# Reshaping a minibinder against a Planosporangium carrier domain-containing protein

Target sequence: MPEQTIADRVRRLVVEAAPIAVGRVHAGMVLTDDLGYDSLSLLELMGLLEAEFDLPPVDGDFRSVRTLQDAEDMVRRVLDARRSRPRTPA

Starting minibinder, 70 residues: SDPELRRIAEVLPKVPGRLKRMRRKEIEEEYGEGVFSDEALSAYIDEELKPIMEELADRMLKKYRERLAQ

In silico complex, binder last:
Amino acid sequence: MPEQTIADRVRRLVVEAAPIAVGRVHAGMVLTDDLGYDSLSLLELMGLLEAEFDLPPVDGDFRSVRTLQDAEDMVRRVLDARRSRPRTPA
Amino acid sequence: SDPELRRIAEVLPKVPGRLKRMRRKEIEEEYGEGVFSDEALSAYIDEELKPIMEELADRMLKKYRERLAQ
């Protein structure tokens, strides 16, 4: 399977931002408890995701991100919102 | 390799602005809005951020070098 999904790209960046060498990752892993993330790791991850996917600033969206799955879901949601048709203002 | 190094160079300059906004919000939540002047708060946060940014840059570059060695 040579094709890289959003999930594959997010997981690679999560591993890249981890402060320790991390082997295999699973969607349910908690970034802090299971992957050793601290505040600097989260800052790095936010920046990496923004650069990789050309996202707007995600610091507000990141407050609810605790697991790898949460990070994947956040990226999909932000990308979907940017590709959705704009709603007409009232 | 080169794309990763360029990504690091893009990420690091954006982090101080993010940290300043987040830290300012924390201070204002703890002490109240308007207690400190904008200039004093910004200067304090900038000094607080310098060692944090140095540590982050060191971590990102160290991980990059380690991957190249593999």

The target was a carrier domain-containing protein from Planosporangium, or possibly one domain of it. Its site combined a nonpolar helical patch (Leu40, Leu43, Gly47 and Leu48) with many acidic residues, including Glu16, Asp38, Glu44, Glu50 and Asp59. The binder faced this surface with two helices. Below, residues belong to the binder unless assigned to the target.

Structures and binding effects alike were evaluated computationally, not measured. Each variant was made from and compared with the parent sequence, meaning the best design up to that point, and replaced it only if predicted binding improved.

## 1. p.Pro3Glu/p.Lys63Arg

Pro3, early in helix 1, had no steady target contact. Lys63 in helix 2 formed a salt bridge with target Glu44 and hydrogen-bonded to the backbone of target Glu16 and Ala17. Predicted binding was reduced, and the binder could not be placed reliably. Arginine's broader tip may fit lysine's niche poorly, although neither substitution was tested alone.

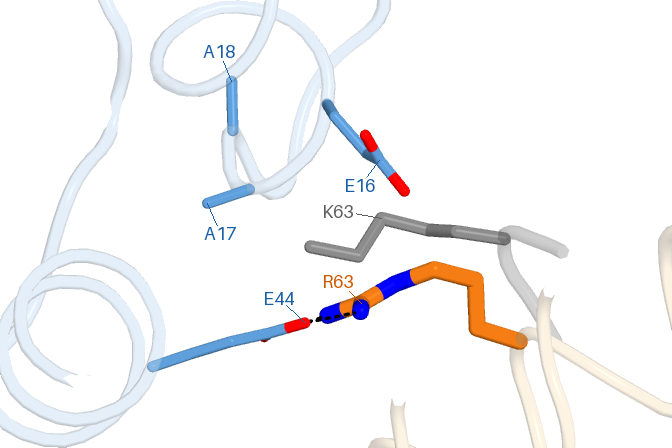
The p.Lys63Arg substitution, with the old side chain gray, the new one orange, and target Glu16, Ala17 and Glu44 blue. These views use one predicted model apiece and draw its polar contacts as dashes; only those that persist from model to model count as bonds in the text.

## 2. p.Arg18Lys/p.Arg21Asn

Both helix 1 arginines paired with target Asp59, and Arg18 also bridged to target Glu50 and touched target Met46. The variant showed reduced predicted binding, with no dependable arrangement of the complex. Asparagine is short and neutral, so losing the Arg21 salt bridge is one plausible cause.

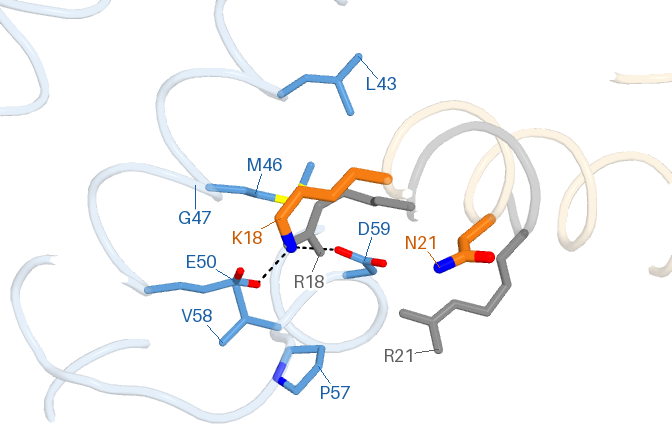
The p.Arg18Lys/p.Arg21Asn pair beside target Met46, Glu50 and Asp59.

## 3. p.Glu55Leu/p.Arg59Gln

In helix 2, Glu55 and Arg59 rested against target Leu40, while Arg59 also formed a salt bridge with target Asp38. Together these substitutions reduced predicted binding and left the binder's position uncertain. Glutamine lacks the charge to pair with aspartate, which may have contributed.

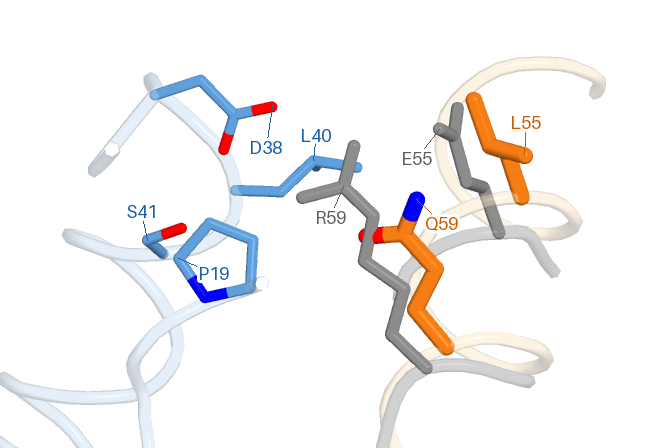
The p.Glu55Leu/p.Arg59Gln variant overlaid on the parent pose, near target Asp38, Leu40 and Ser41.

## 4. p.Arg59Glu

This substitution reversed the charge of Arg59, the partner of target Asp38 and neighbour of target Leu40. Predicted binding was reduced. No trustworthy complex emerged, but the single change implicated position 59 directly: an attraction to the target's aspartate had probably become a repulsion.

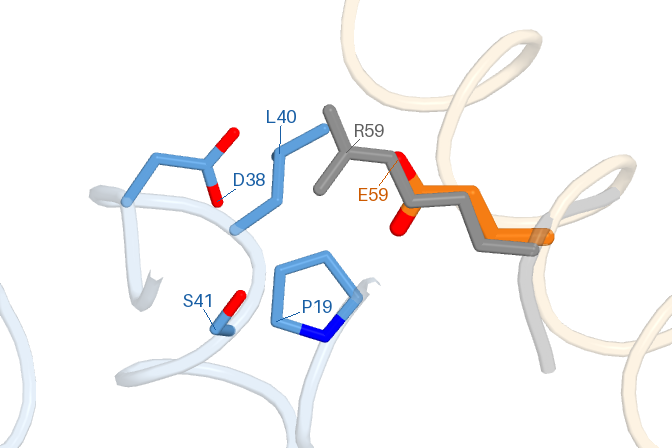
The p.Arg59Glu substitution overlaid on the parent pose, with target Asp38 and Leu40.

## 5. p.Glu10Asn/p.Arg67Met

Glu10 in helix 1 only grazed target Ala51, whereas Arg67, near the end of helix 2, formed a salt bridge with target Glu16. The result was reduced predicted binding and an unresolved interface. Methionine could not preserve that charge pair, and asparagine tends to destabilize helices, so either might have been responsible.

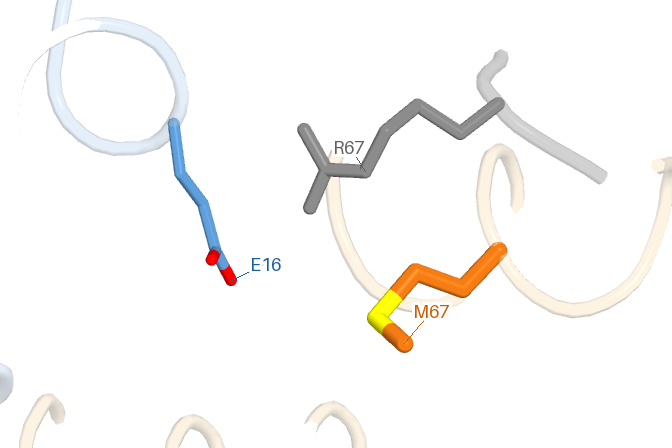
The p.Arg67Met substitution overlaid on the parent pose, beside target Glu16.

## 6. p.Arg21Lys/p.Leu56Asp

Arg21 paired with target Asp59, and Leu56 in helix 2 lay against target Leu40. With both replaced, predicted binding was reduced, and the model found no convincing placement. Lysine retained the positive charge, making aspartate the likelier culprit: it put an acid between the target's nonpolar Leu40 and acidic Glu44.

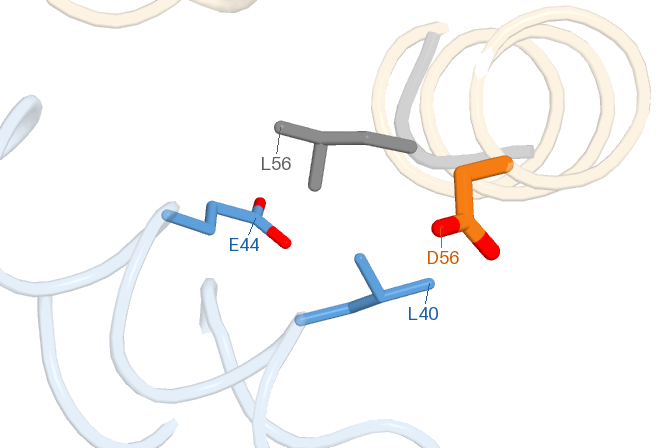
The p.Leu56Asp substitution overlaid on the parent pose, near target Leu40 and Glu44.

## 7. p.Leu12Tyr/p.Arg18Met

Leu12 in helix 1 made no consistent target contact, while Arg18 bridged to target Glu50 and Asp59. This pair reduced predicted binding, leaving the new contacts unclear. Removing a positive charge without supplying another nearby may have hurt, as may the bulkier tyrosine within the binder.

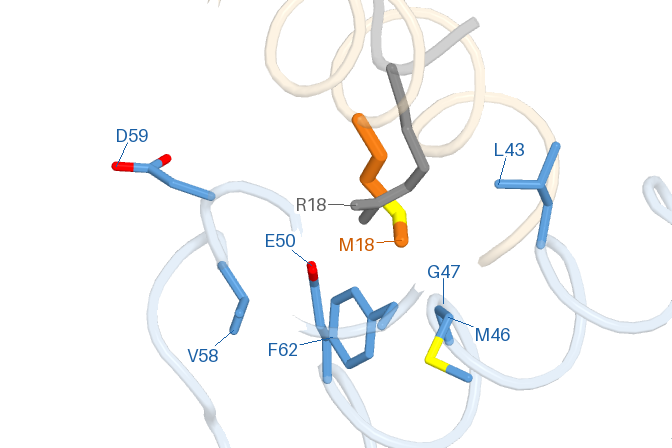
The p.Arg18Met substitution among target Met46, Glu50 and Asp59.

## 8. p.Arg59Glu/p.Arg67Asp

Arg59 and Arg67 tied helix 2 to target Asp38 and Glu16, respectively. Predicted binding was reduced when both became acidic, and the starting design remained the parent sequence. The complex was too uncertain to inspect, but repulsion by the target's acids would agree with variant 4.

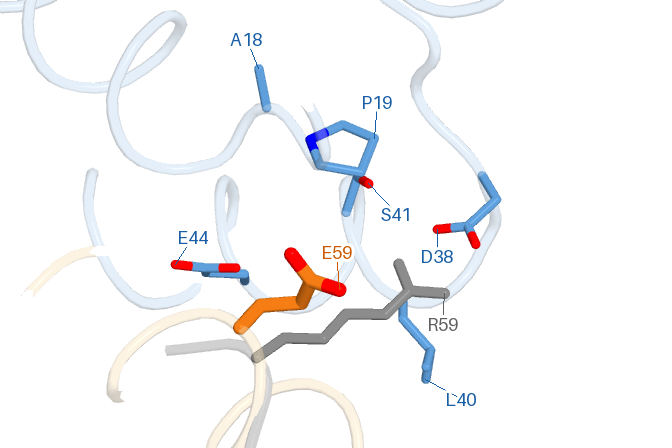
The p.Arg59Glu substitution overlaid on the parent pose, with target Asp38, Leu40 and Glu44.

## 9. p.Pro16Ala/p.Gly17Ala

Pro16 and Gly17 sat within helix 1, neither in steady contact with the target. Predicted binding was greatly improved, and this variant became the parent sequence.

The alanines made no steady contacts either. Nearby, however, Glu10 settled against target Ala51, and Lys14 against target Glu50 and Ala51. Like-charge encounters of Glu4 with target Glu16 and Lys25 with target Arg63 disappeared, as did Arg18's packing against target Asp59. Proline interrupts helical hydrogen bonding and glycine is very flexible, so the alanine pair probably steadied the helix that presents the contacting residues.

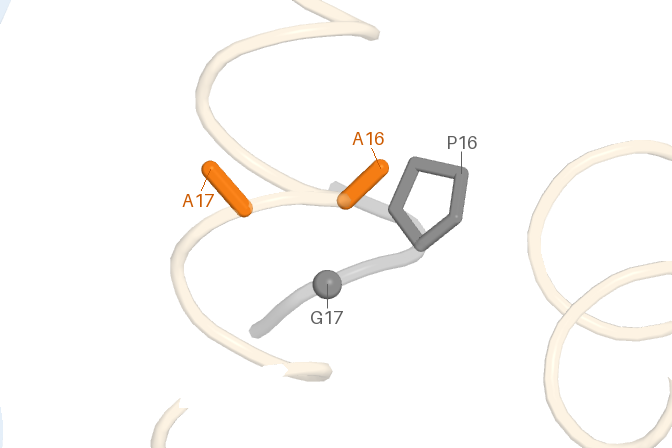
The p.Pro16Ala/p.Gly17Ala pair, with no target residue close enough to draw.

## 10. p.Val15Phe

Val15 in helix 1 made a nonpolar contact with target Leu43. Phenylalanine sharply reduced predicted binding, and no reliable docking remained. Both side chains are hydrophobic, so size was the likely problem: the ring may not fit where the binder approaches the target's helix closely.

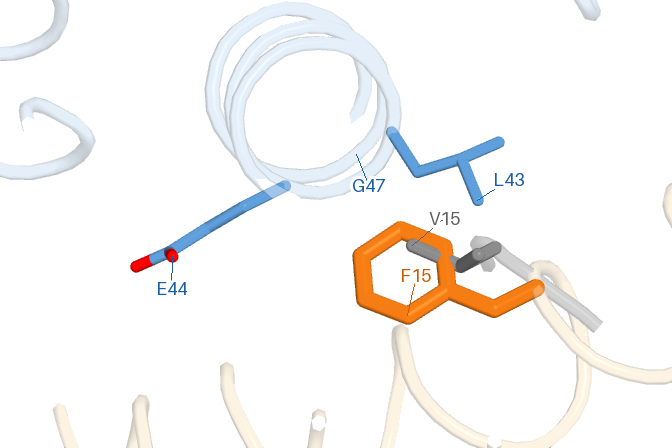
The p.Val15Phe substitution facing target Leu43, Glu44 and Gly47.

## 11. p.Arg21Gly/p.Lys63Leu

Arg21 touched target Pro57 and paired with target Asp59; Lys63 engaged the target's Glu44 side chain and its backbone at Glu16 and Ala17. Predicted binding was greatly reduced, without a well-defined complex. Neither replacement could supply those polar interactions, and glycine may also have loosened helix 1, but the effects could not be separated.

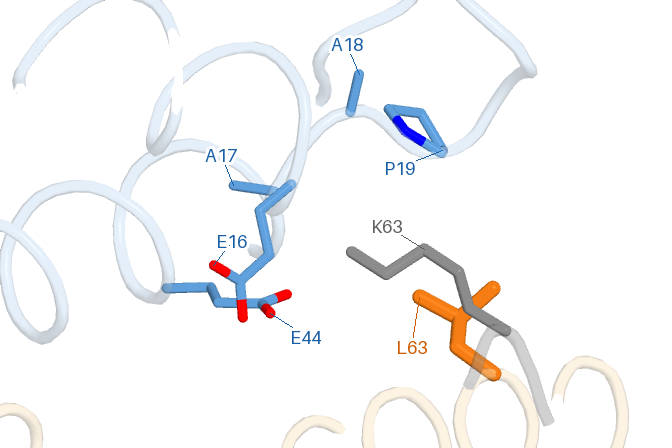
The p.Lys63Leu substitution near target Glu16, Ala17 and Glu44.

## 12. p.Pro13Ala

Pro13 lay within helix 1 and had no lasting target contact. Alanine improved predicted binding and was carried forward. It too stayed clear of the target, while Leu56 gained contact with target Glu44, Arg7 left target Leu48, and Tyr64 lost its hydrogen bond and packing with target Glu16. These mixed changes did not explain the gain; a more regular helix is a reasonable inference.

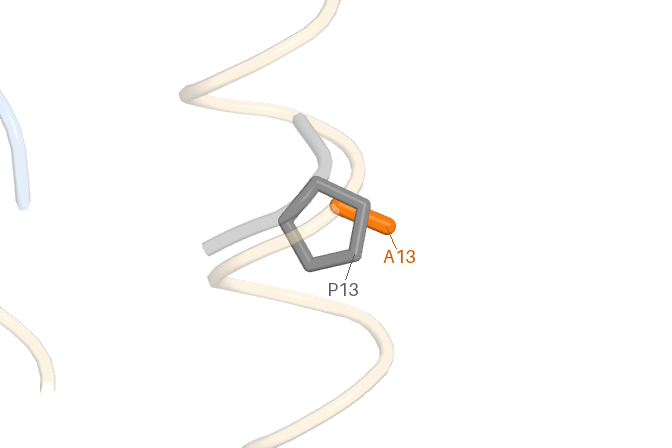
The p.Pro13Ala substitution, with no target residue near enough to show.

## 13. p.Lys14Arg/p.Arg18Gly

Lys14 lay against target Glu50 and Ala51. One helical turn along, Arg18 paired with target Glu50 and both touched target Val58 and hydrogen-bonded to its backbone. Predicted binding was improved, so both substitutions entered the parent sequence.

Arg14 kept lysine's contacts and added salt bridges to target Glu50 and Asp54, plus a hydrogen bond to the backbone of target Leu55. Gly18 merely brushed target Asp59, which Arg21 and Met22 engaged. Arg14 plausibly took over Arg18's anchoring role, although neither substitution was isolated.

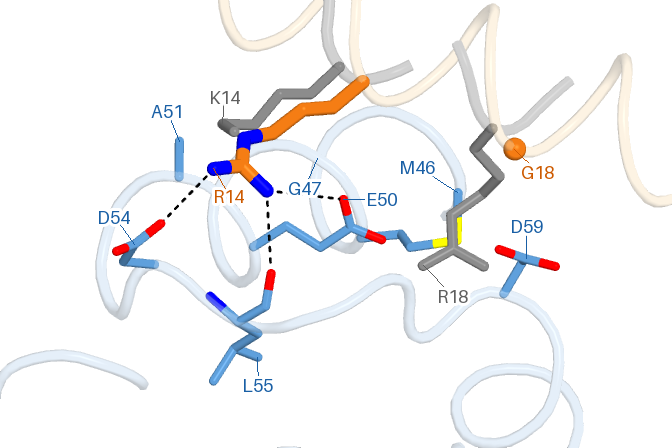
The p.Lys14Arg/p.Arg18Gly pair with target Glu50, Asp54, Leu55 and Asp59.

## 14. p.Glu10Ile/p.Met60Glu

Glu10 rested on target Ala51, and Met60 in helix 2 on target Glu44. The variant had greatly reduced predicted binding and no credible bound arrangement. Glutamate at position 60 would face another acid, suggesting repulsion, though a contribution from isoleucine could not be excluded.

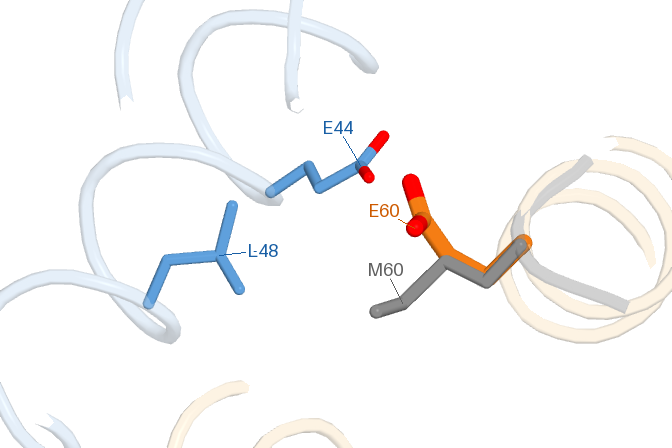
The p.Met60Glu substitution overlaid on the parent pose, beside target Glu44 and Leu48.

## 15. p.Val11Met/p.Arg14Gly

Val11 in helix 1 covered target Gly47 and Leu48, while Arg14 engaged target Glu50, Ala51, Asp54 and Leu55. Predicted binding was strongly reduced. Met11 retained valine's contacts and reached target Ala51, but Gly14 lost the salt bridges and backbone hydrogen bond. Glu10 and Arg21 also slipped off target Ala51 and Pro57, respectively. Losing arginine seems the likelier cause.

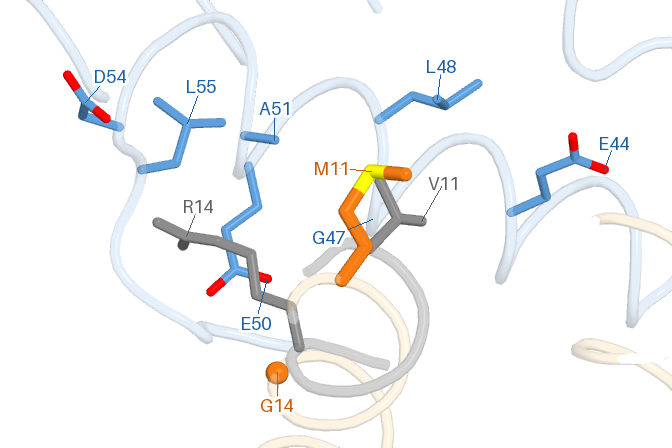
The p.Val11Met/p.Arg14Gly pair near target Gly47, Leu48, Glu50 and Asp54.

## 16. p.Leu56His

In this parent sequence, Leu56 leaned against target Glu44. Histidine alone greatly reduced predicted binding. It touched the same residue, and Lys63 even gained a hydrogen bond to the backbone of target Ala17, so the contacts offered no explanation. Perhaps a polar ring is harder to bury here than leucine.

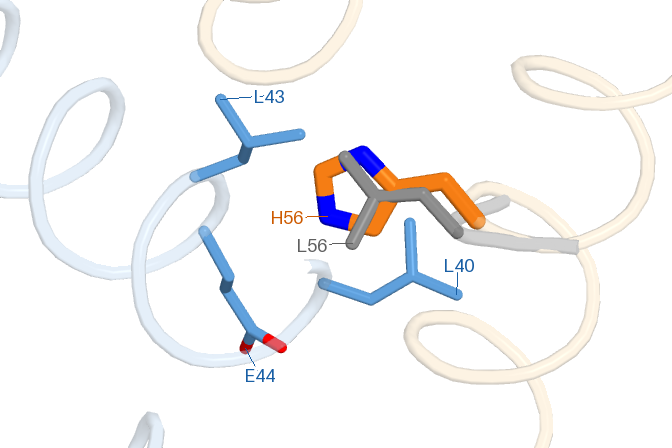
The p.Leu56His substitution beside target Leu40, Leu43 and Glu44.

## 17. p.Arg7Val

Arg7 in helix 1 formed a salt bridge with target Glu16 but also lay near the like charge of target Arg12. Predicted binding was essentially unchanged, and the parent sequence was kept. Val7 made no steady contact, while Arg67 picked up target Glu16. That replacement bridge and the relieved repulsion may have offset the loss.

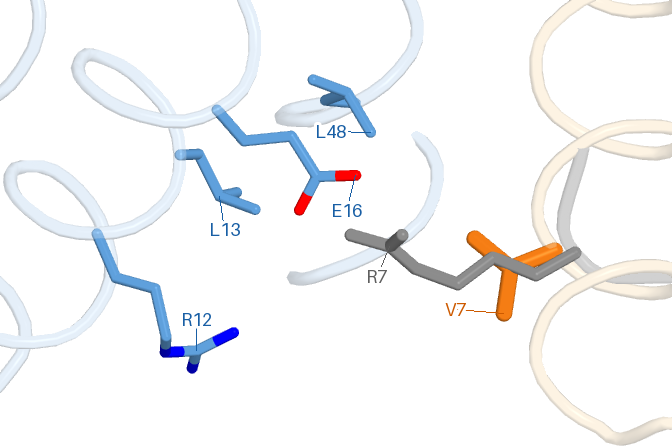
The p.Arg7Val substitution near target Arg12, Glu16 and Leu48.

## 18. p.Val11His/p.Met60Lys

Val11 contacted target Gly47 and Leu48, and Met60 contacted target Glu44. The pair left predicted binding about unchanged and was not adopted. The binder shifted: His11 touched target Glu16 and Leu48 and hydrogen-bonded to target Glu44, with which Lys60 formed a salt bridge. Arg14 and Val15 gained contact with target Leu48, but Arg7 lost its bridge to target Glu16. Gains and losses apparently balanced.

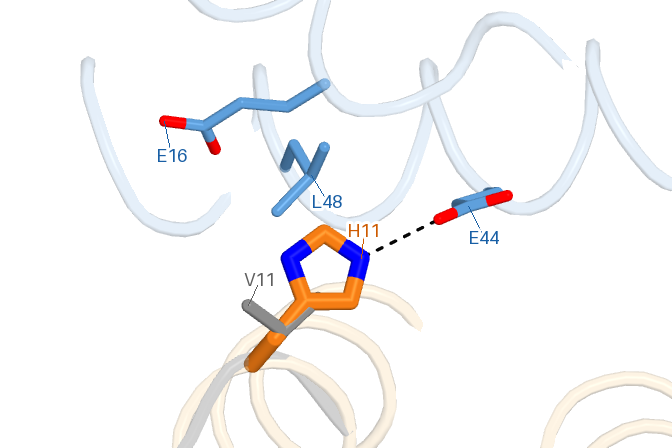
The p.Val11His substitution with target Glu16, Glu44 and Leu48, the parent binder overlaid on the new pose.

## 19. p.Glu4Asp

Glu4, early in helix 1, sat near the like charge of target Glu16. With aspartate there, predicted binding was effectively unchanged, and the parent sequence stood. The shorter side chain had no steady target contact, suggesting that this peripheral repulsion had cost little.

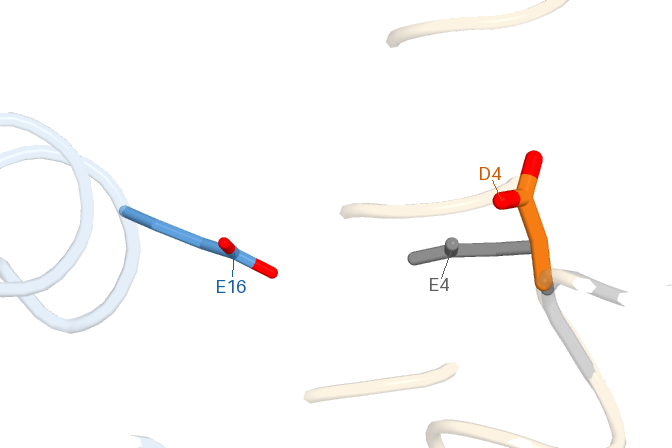
The p.Glu4Asp substitution with target Glu16.

## The final design and what this target wants

Best sequence overall: SDPELRRIAEVLARVAAGLKRMRRKEIEEEYGEGVFSDEALSAYIDEELKPIMEELADRMLKKYRERLAQ

This design carried p.Pro13Ala/p.Lys14Arg/p.Pro16Ala/p.Gly17Ala/p.Arg18Gly. Its predicted binding was greatly improved over the start, and its interface was modelled with confidence.

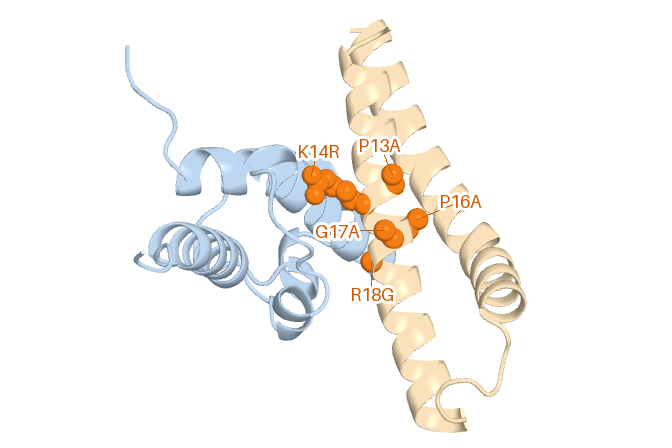
The whole final complex, with the target pale blue, the binder pale orange, and side chains that differ from the start as orange spheres.

The predictions favored positive side chains reaching the target's acids: Arg14 to target Glu50 and Asp54, Arg21 to target Asp59, Arg59 to target Asp38, and Lys63 to target Glu44 and the nearby backbone. Between these anchors they favored modestly sized nonpolar residues, with Val11 over target Gly47 and Leu48, Val15 and Leu19 against target Leu43, and Leu56 and Met60 alongside target Glu44. They also favored alanine at positions 13, 16 and 17, probably because it supports helix 1.

The predictions disfavored an acid at position 59, a bulky ring at 15 and histidine at 56. Paired substitutions argued less directly against acids at 56 or 60 and against removing the positive anchors. Positions 4 and 7 tolerated the changes tried, and Arg18 was dispensable when Arg14 was present.